Engineer: The target is a profilin-A-like protein from Haliotis: MSSSWENWATSCLTTGAAKQQASHHAGVFGLDGSVWGATDEVAREIPKDFFMTVSTIMSGGPGAGKLKIKDKSYITIRSDANLLIAKSGAGGMTVSKSKQTYVIGLYDDESVQPSNNCLAVTSICDALKDCGY

The starting antibody Fv has a heavy chain (HC) and a light chain (LC), each numbered sequentially: VH: DVQLQESGPSLVKPSQTLSLTCSVTGDSIIYKFWSWIRKFPGNRLEYMGFVLPFGITFYNPSLKSRISITRDTSKNQYYLDLNSVTTEDTATYYCANGSLEYWGQGTLVTVSA VL: DIVLTQSPATLSVTPGNSVSLSCRASQSVRDNLHWYQQKSHESPRLLIKYATERLSGIPSRFSGSGSGTDFTLSINSVETEDFGMYFCQQMGPELSTFGGGTKLEIK

The two are predicted to dock like this:
């Protein structure tokens, strides 16, 4: 059954008028790391402790070298209180924080431009903020 | 400062398609979500649906077979099409931004033979 | 669907008196409940967002309270420009819903 949260996550997969690929895997999570919606099992299985590491990095705390999803390690490129951009080889991620959620988009290879990934994830997270989430 | 304005016919015959345009100024429509709402005689408000960034739509289930929301980002406009209208679709139609803070002025559409 | 029930349907008041308008949700909406005013021939105007947050430019005589399922809009010392319709609204993940409204009219 498709939930409304899965539709929000799906909206992170493409961006722009040409519907360019922006993420290979996406999800909407509560601030406690609980899954609200996910596009696939890769996103659904992101562990809760990943989001604790994200929270630490966004708060300006130590977290470099600990940003992992299963056996992939990510290097933080940019972070602030509500945004995290990170890379793992040709792949990467954007995480954006709203009042009640983290919105995350992962990409696996160079077929996704990092700027498209960031744009898709932040645009959807901003829309959730406008809905009170 | 975001401004929205509805345009379209004020009179539509039964069985036809009601088509409205919302023109948005003061912000780009591509990266935000945008809504259509209507108010029936008797002051009942109904949320009709919205379009998310990049074109994904959500529709009120009561309208799902009849409603289409589309957009043209080059004109900074988004659209409502409501198929197979009846007199029960007579209402004032509003476009609004996602947080429902900014509304158009509203346009009364009467469905009458 | 989340049903919002507003009461009373009509509220008659003499200017200068204070009133309270009720909105009850069929299930918890946490604080994601918003209040609108609509005067004749005007578009809805957002007064209070997130149950209690008055928008800039809204007179301080308007206040909101409540959380979960029971919400109140209070107007202290009603003025003549306050007469009109008042709606509560909740924002769901796919669909917003509105209450049936309360008409505030002069006694």
């Amino acid at each position: 059954m498709s939930s409304s949260w899965e539709n929000w996550a799906t909206s992170c997969l493409t961006t722009g008028a040409a519907k360019q690929q922006a993420s290979h895997h996406a999800g909407v999570f509560g601030l406690d790391g609980s899954v609200w919606g996910a596009t696939d099992e890769v996103a659904r299985e992101i562990p809760k402790d990943f989001f604790m590491t994200v929270s630490t990095i966004m708060s300006g705390g130590p977290g470099a070298g600990k940003l992992k999803i299963k056996d992939k390690s990510y290097i933080t490129i940019r972070s602030d209180a509500n945004l995290l951009i990170a890379k793992s080889g040709a792949g990467g991620m954007t995480v954006s924080k709203s009042k009640q959620t983290y919105v995350i988009g992962l990409y696996d290879d160079e077929s996704v431009q990092p700027s498209n990934n960031c744009l898709a994830v932040t645009s959807i997270c901003d829309a959730l903020k406008d809905c009170g989430y | 400062d975001v401004q929205l304005q509805e345009s379209g016919p004020s009179l539509v015959k039964p069985s036809q398609t009601l088509s409205l345009t919302c023109s948005v100024t003061g912000d780009s429509i591509i990266y935000k979500f945008w809504s259509w709402i209507r108010k029936f005689p008797g002051n009942r408000l109904e949320y009709m649906g919205f379009v998310l960034p990049f074109g994904i739509t959500f529709y009120n289930p009561s309208l799902k077979s009849r409603i289409s929301i589309t957009r043209d980002t080059s004109k900074n406009q988004y659209y409502l099409d409501l198929n197979s209208v009846t007199t029960e679709d007579t209402a004032t139609y509003y476009c609004a931004n996602g947080s429902l803070e900014y509304w158009g002025q509203g346009t009364l559409v009467t469905v009458s033979a | 669907d989340i049903v919002l029930t507003q009461s009373p349907a009509t509220l008659s008041v003499t200017p200068g008196n204070s009133v309270s308008l009720s909105c009850r949700a069929s299930q918890s909406v946490r604080d994601n409940l918003h209040w609108y005013q609509q005067k004749s021939h005007e578009s809805p105007r957002l007064l209070i967002k997130y149950a209690t947050e008055r928008l800039s430019g809204i007179p301080s005589r308007f206040s909101g309270s409540g959380s979960g399922t029971d919400f109140t809009l209070s107007i202290n010392s009603v003025e003549t420009e306050d007469f009109g319709m008042y709606f509560c609204q909740q924002m769901g993940p796919e669909l917003s819903t509105f209450g049936g409204g309360t008409k505030l009219e002069i006694k």

Where does it sit?

Analyst: On helical stretches around target W8 and A127, plus nearby loops bearing T15, K99 and Y133. All structures and outcomes here are computed predictions, not measurements.

Engineer: The first round is HC I30L+F58L. I30 has no lasting contact, while F58 rests against target N7 and W8. Is the prediction a weaker binder?

Analyst: No, about the same, so the baseline stays. L30 remains out of contact, and L58 only grazes target S4 and N7. The ring at 58 seems dispensable, at least in this pairing.

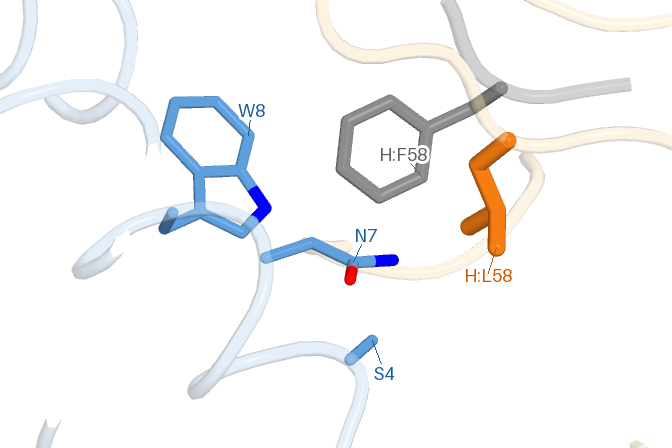
HC F58L near target S4, N7 and W8, with the old side chain gray, the new one orange and the target blue. Dashes in these pictures mark polar contacts in a single prediction; the text follows the consensus of the predictions, so the two can differ.

Engineer: HC Y31, in CDR-H1, lies against target L119. Good or bad for predicted binding: Y31F?

Analyst: Neither, and it isn't kept. F31 still meets L119, though a few contacts drop out elsewhere. The hydroxyl apparently adds little against this hydrophobic partner.

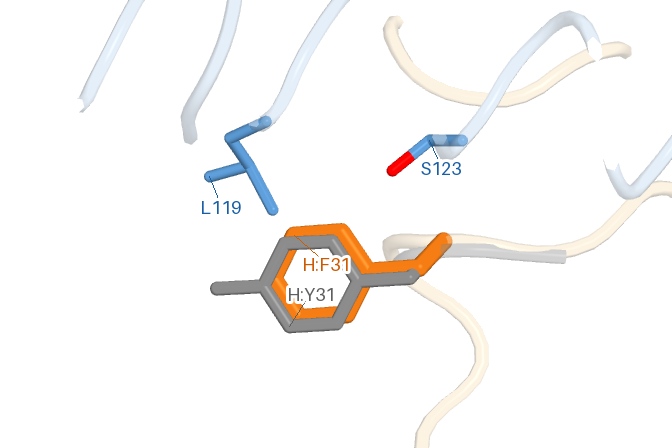
HC Y31F beside target L119 and S123.

Engineer: HC S99 touches target D130, and LC D31 forms a salt bridge with target K99. Is HC S99H + LC D31S a predicted upgrade or downgrade?

Analyst: A large downgrade, with no reliable placement of the antibody. Losing the charge pair could be responsible, as could crowding from histidine, but the two can't be separated.

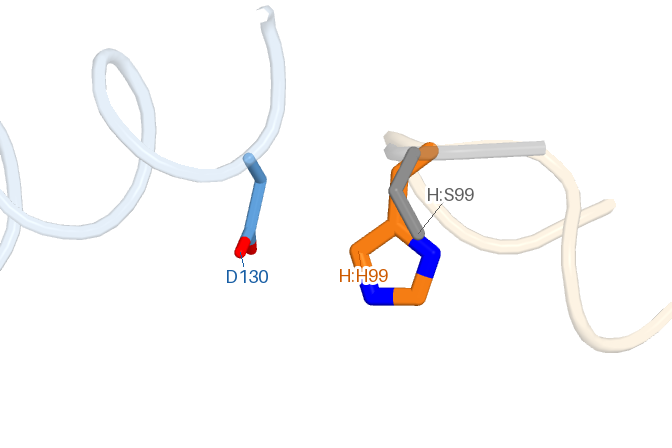
HC S99H with target D130.

Engineer: Back to HC Y31, on target L119. Would Y31E bind any differently from the baseline in the model?

Analyst: Yes, far more weakly, and the pose becomes uncertain. Since tyrosine and phenylalanine both serve, a carboxylate probably makes a poor substitute for a ring against leucine.

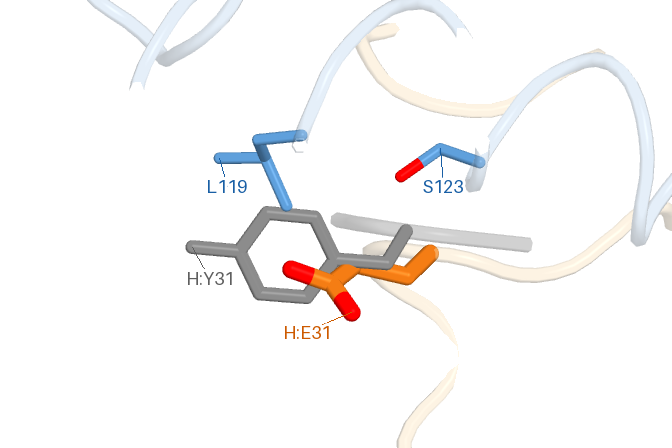
HC Y31E near target L119 and S123.

Engineer: HC I56, in CDR-H2, contacts target S11. Is predicted binding better after I56R, or not?

Analyst: Better, and this becomes the baseline. R56 reaches target N7 and T10 and hydrogen-bonds to S11. That polar helix face likely suits a side chain able to donate hydrogen bonds.

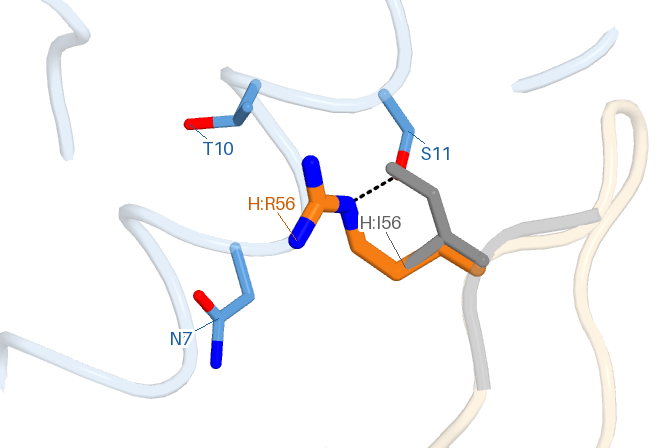
HC I56R with target N7, T10 and S11.

Engineer: LC L55 has no regular target contact, while E94, in CDR-L3, touches target S4 and hydrogen-bonds to N7. Does LC L55V+E94S weaken predicted binding?

Analyst: No, it strengthens it, and both mutations carry forward. V55 makes no lasting contact, and S94 just brushes S4. Elsewhere, HC F58 picks up target S4, LC P93 meets target Y133, and LC Y50 bonds to the target K129 backbone. The interface may settle more closely, but neither mutation can take the credit alone.

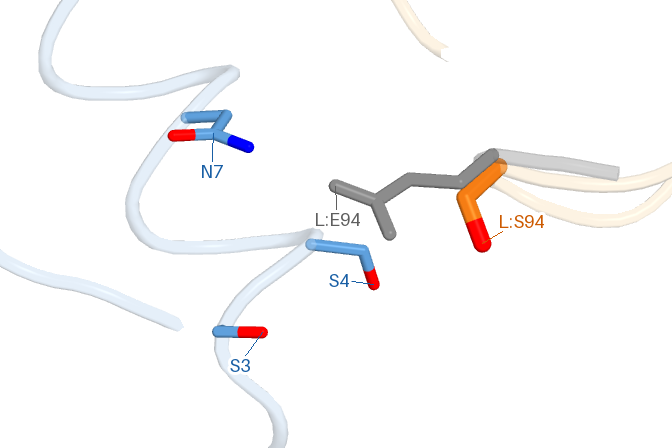
LC E94S near target S3, S4 and N7.

Engineer: HC F33, in CDR-H1, lies across target A127, D130 and C131. Is F33L good or bad in the prediction?

Analyst: Good, so it joins the baseline. L33 keeps A127, gives up D130 and C131, and gains target W8. A branched hydrophobic side chain plausibly fits between W8 and A127 better than a flat ring.

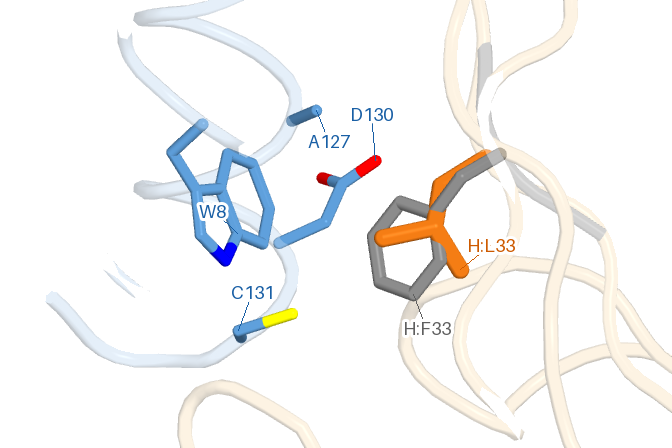
HC F33L among target W8, A127, D130 and C131.

Engineer: HC F54, in CDR-H2, now nestles against target T15, A120, S123 and I124. Upgrade or downgrade for computed binding: F54L?

Analyst: A steep downgrade. L54 holds only T15 and A120, and a new hydrogen bond from LC S94 to target S4 doesn't compensate. Leucine probably underfills the space.

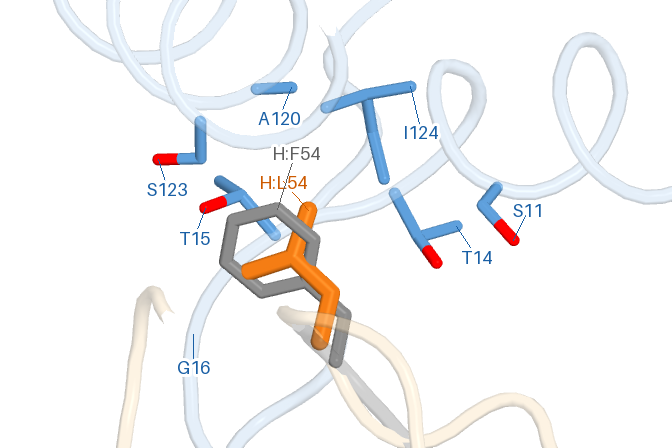
HC F54L with target T15, A120, S123 and I124.

Engineer: HC L33 bridges target W8 and A127. Would L33T change predicted binding relative to the baseline?

Analyst: Yes, it weakens it, so leucine stays. T33 loses W8 and scarcely reaches A127. Threonine is likely too short and polar, leaving leucine the best fit of the three.

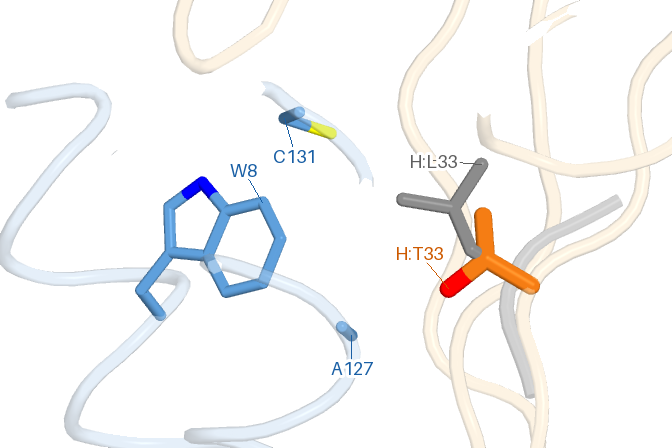
HC L33T near target W8, A127 and C131.

Engineer: In the current baseline, HC R56 lies along target N7 and T10. Is modelled binding better after R56N, or not?

Analyst: No better, essentially unchanged, and arginine stays. N56 hydrogen-bonds to target N7 and S11. This suggests that polarity, more than positive charge or length, is what isoleucine lacks.

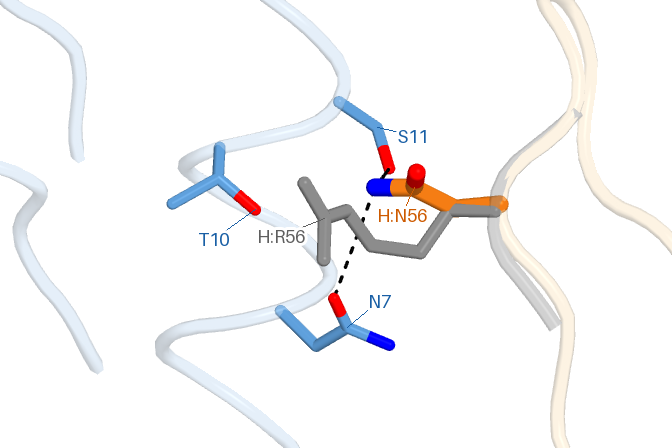
HC R56N with target N7, T10 and S11.

Engineer: LC S94 only skims target S4. Does S94N make for a weaker predicted binder?

Analyst: No, it's about level, and serine remains. N94 makes fuller contact with S4 to no evident benefit, so either small, neutral polar residue seems acceptable.

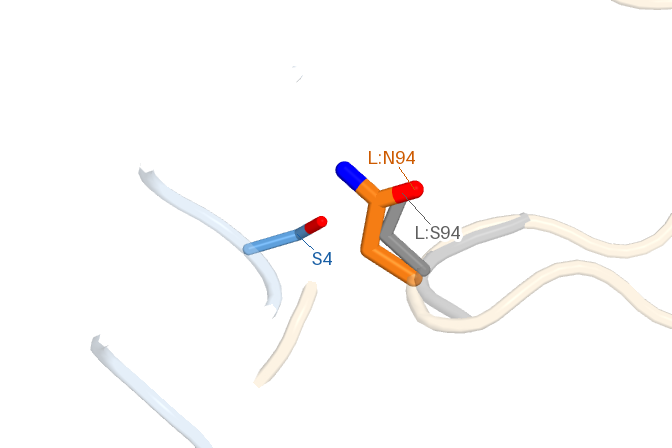
LC S94N beside target S4.

Engineer: In CDR-H3, HC G98 and S99 each now have only a glancing contact with target D130. Good or bad for expected binding: G98A+S99Y?

Analyst: Bad, so neither is kept. Both new residues press against D130, and Y99 hydrogen-bonds to the target K129 backbone. Those added contacts don't explain the decline. Extra bulk or the loss of glycine's flexibility might strain this short loop.

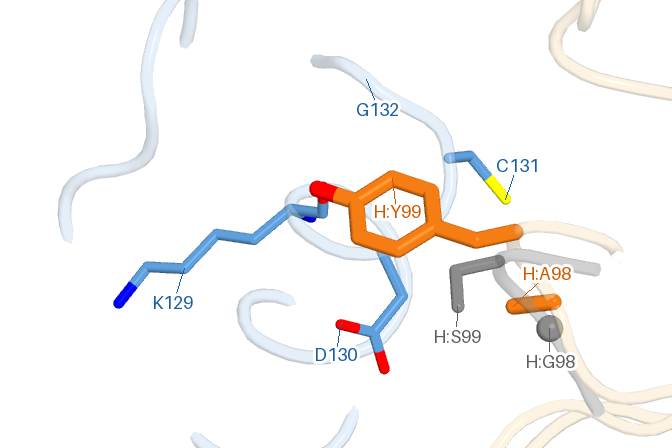
HC G98A+S99Y near target K129, D130, C131 and G132.

Engineer: HC L52 sits against target W8, and LC R30 touches and hydrogen-bonds to target Q100. Does the model make HC L52Y + LC R30N an upgrade or a downgrade?

Analyst: A downgrade. Y52 spreads over target N7, W8 and S11, while N30 loses Q100. Neighbors shift too: HC F50 leaves target W8, HC F54 trades target I124 for L119, and HC R56 trades target N7 for S11. Crowding by tyrosine, the lost hydrogen bond, or both could be responsible.

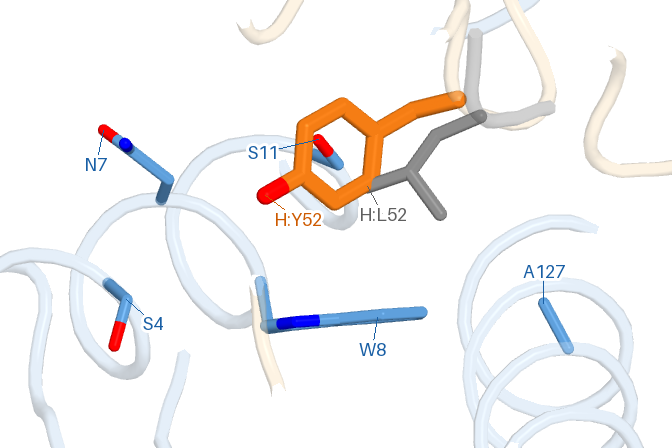
HC L52Y among target N7, W8 and S11.

Engineer: HC P53, in CDR-H2, rests on target S123, I124 and A127. Would P53D bind any differently, by the prediction?

Analyst: Yes, much more weakly, and no dependable pose emerges. Aspartate would put a charge against a largely nonpolar patch, and removing proline may also loosen the loop.

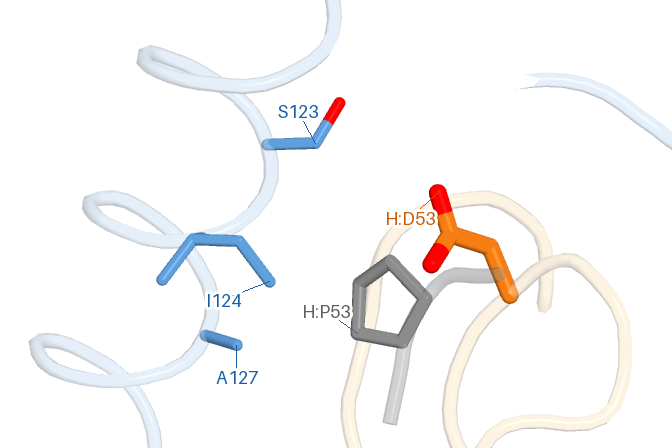
HC P53D near target S123, I124 and A127.

Engineer: HC F54 still contacts target T15, A120, S123 and I124. Is predicted binding better with F54Y?

Analyst: No, it's far worse. Y54 hydrogen-bonds to target T15 and S123 and touches G16, but loses I124. The hydroxyl may keep the ring from seating fully. Leucine also loses I124, which suggests a site closely matched to phenylalanine.

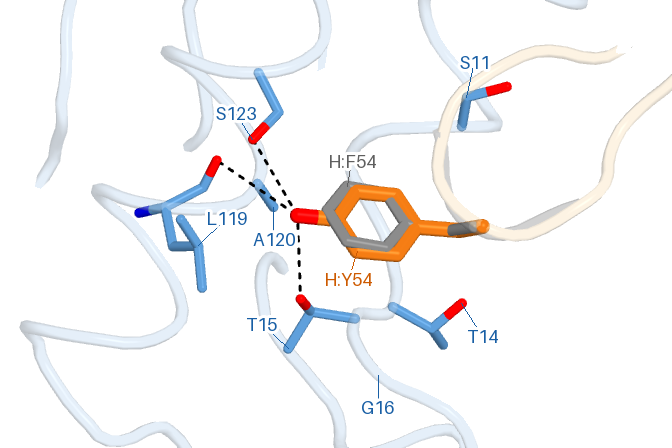
HC F54Y with target T15, G16, A120 and S123.

Engineer: Which design comes out best overall?

Analyst: The one carrying HC F33L+I56R and LC L55V+E94S. Its predicted binding is far better than the start's, with a confidently modelled interface.

Its sequences are: VH: DVQLQESGPSLVKPSQTLSLTCSVTGDSIIYKLWSWIRKFPGNRLEYMGFVLPFGRTFYNPSLKSRISITRDTSKNQYYLDLNSVTTEDTATYYCANGSLEYWGQGTLVTVSA VL: DIVLTQSPATLSVTPGNSVSLSCRASQSVRDNLHWYQQKSHESPRLLIKYATERVSGIPSRFSGSGSGTDFTLSINSVETEDFGMYFCQQMGPSLSTFGGGTKLEIK

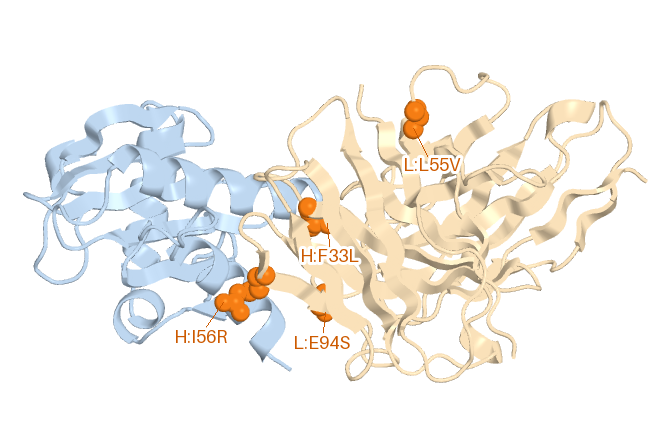
The final complex, with the target pale blue, the binder pale orange and the mutated side chains as orange spheres.

Engineer: So what does this target want from a binder?

Analyst: The predictions favor a closely fitted hydrophobic center. HC L33, F50 and L52 gather around target W8, while HC P53 and F54 cover the helix near target I124. Leucine is preferred at HC 33, proline at 53 and phenylalanine at 54. HC 31 takes either tyrosine or phenylalanine against target L119.

Around that center, they favor a polar residue such as arginine or asparagine at HC 56, facing target N7, and accept serine or asparagine at LC 94. LC N32, M91 and P93 hold the target's C131 to Y133 end, though none is tested. LC D31 on target K99, LC R30 on target Q100 and small residues at HC 98 and 99 look worth keeping, but that evidence comes only from paired mutations.

The predictions disfavor acidic residues at HC 31 and 53, threonine at HC 33, and either shrinking HC F54 or giving it a hydroxyl. Extra contacts or hydrogen bonds are not enough to make a change worthwhile.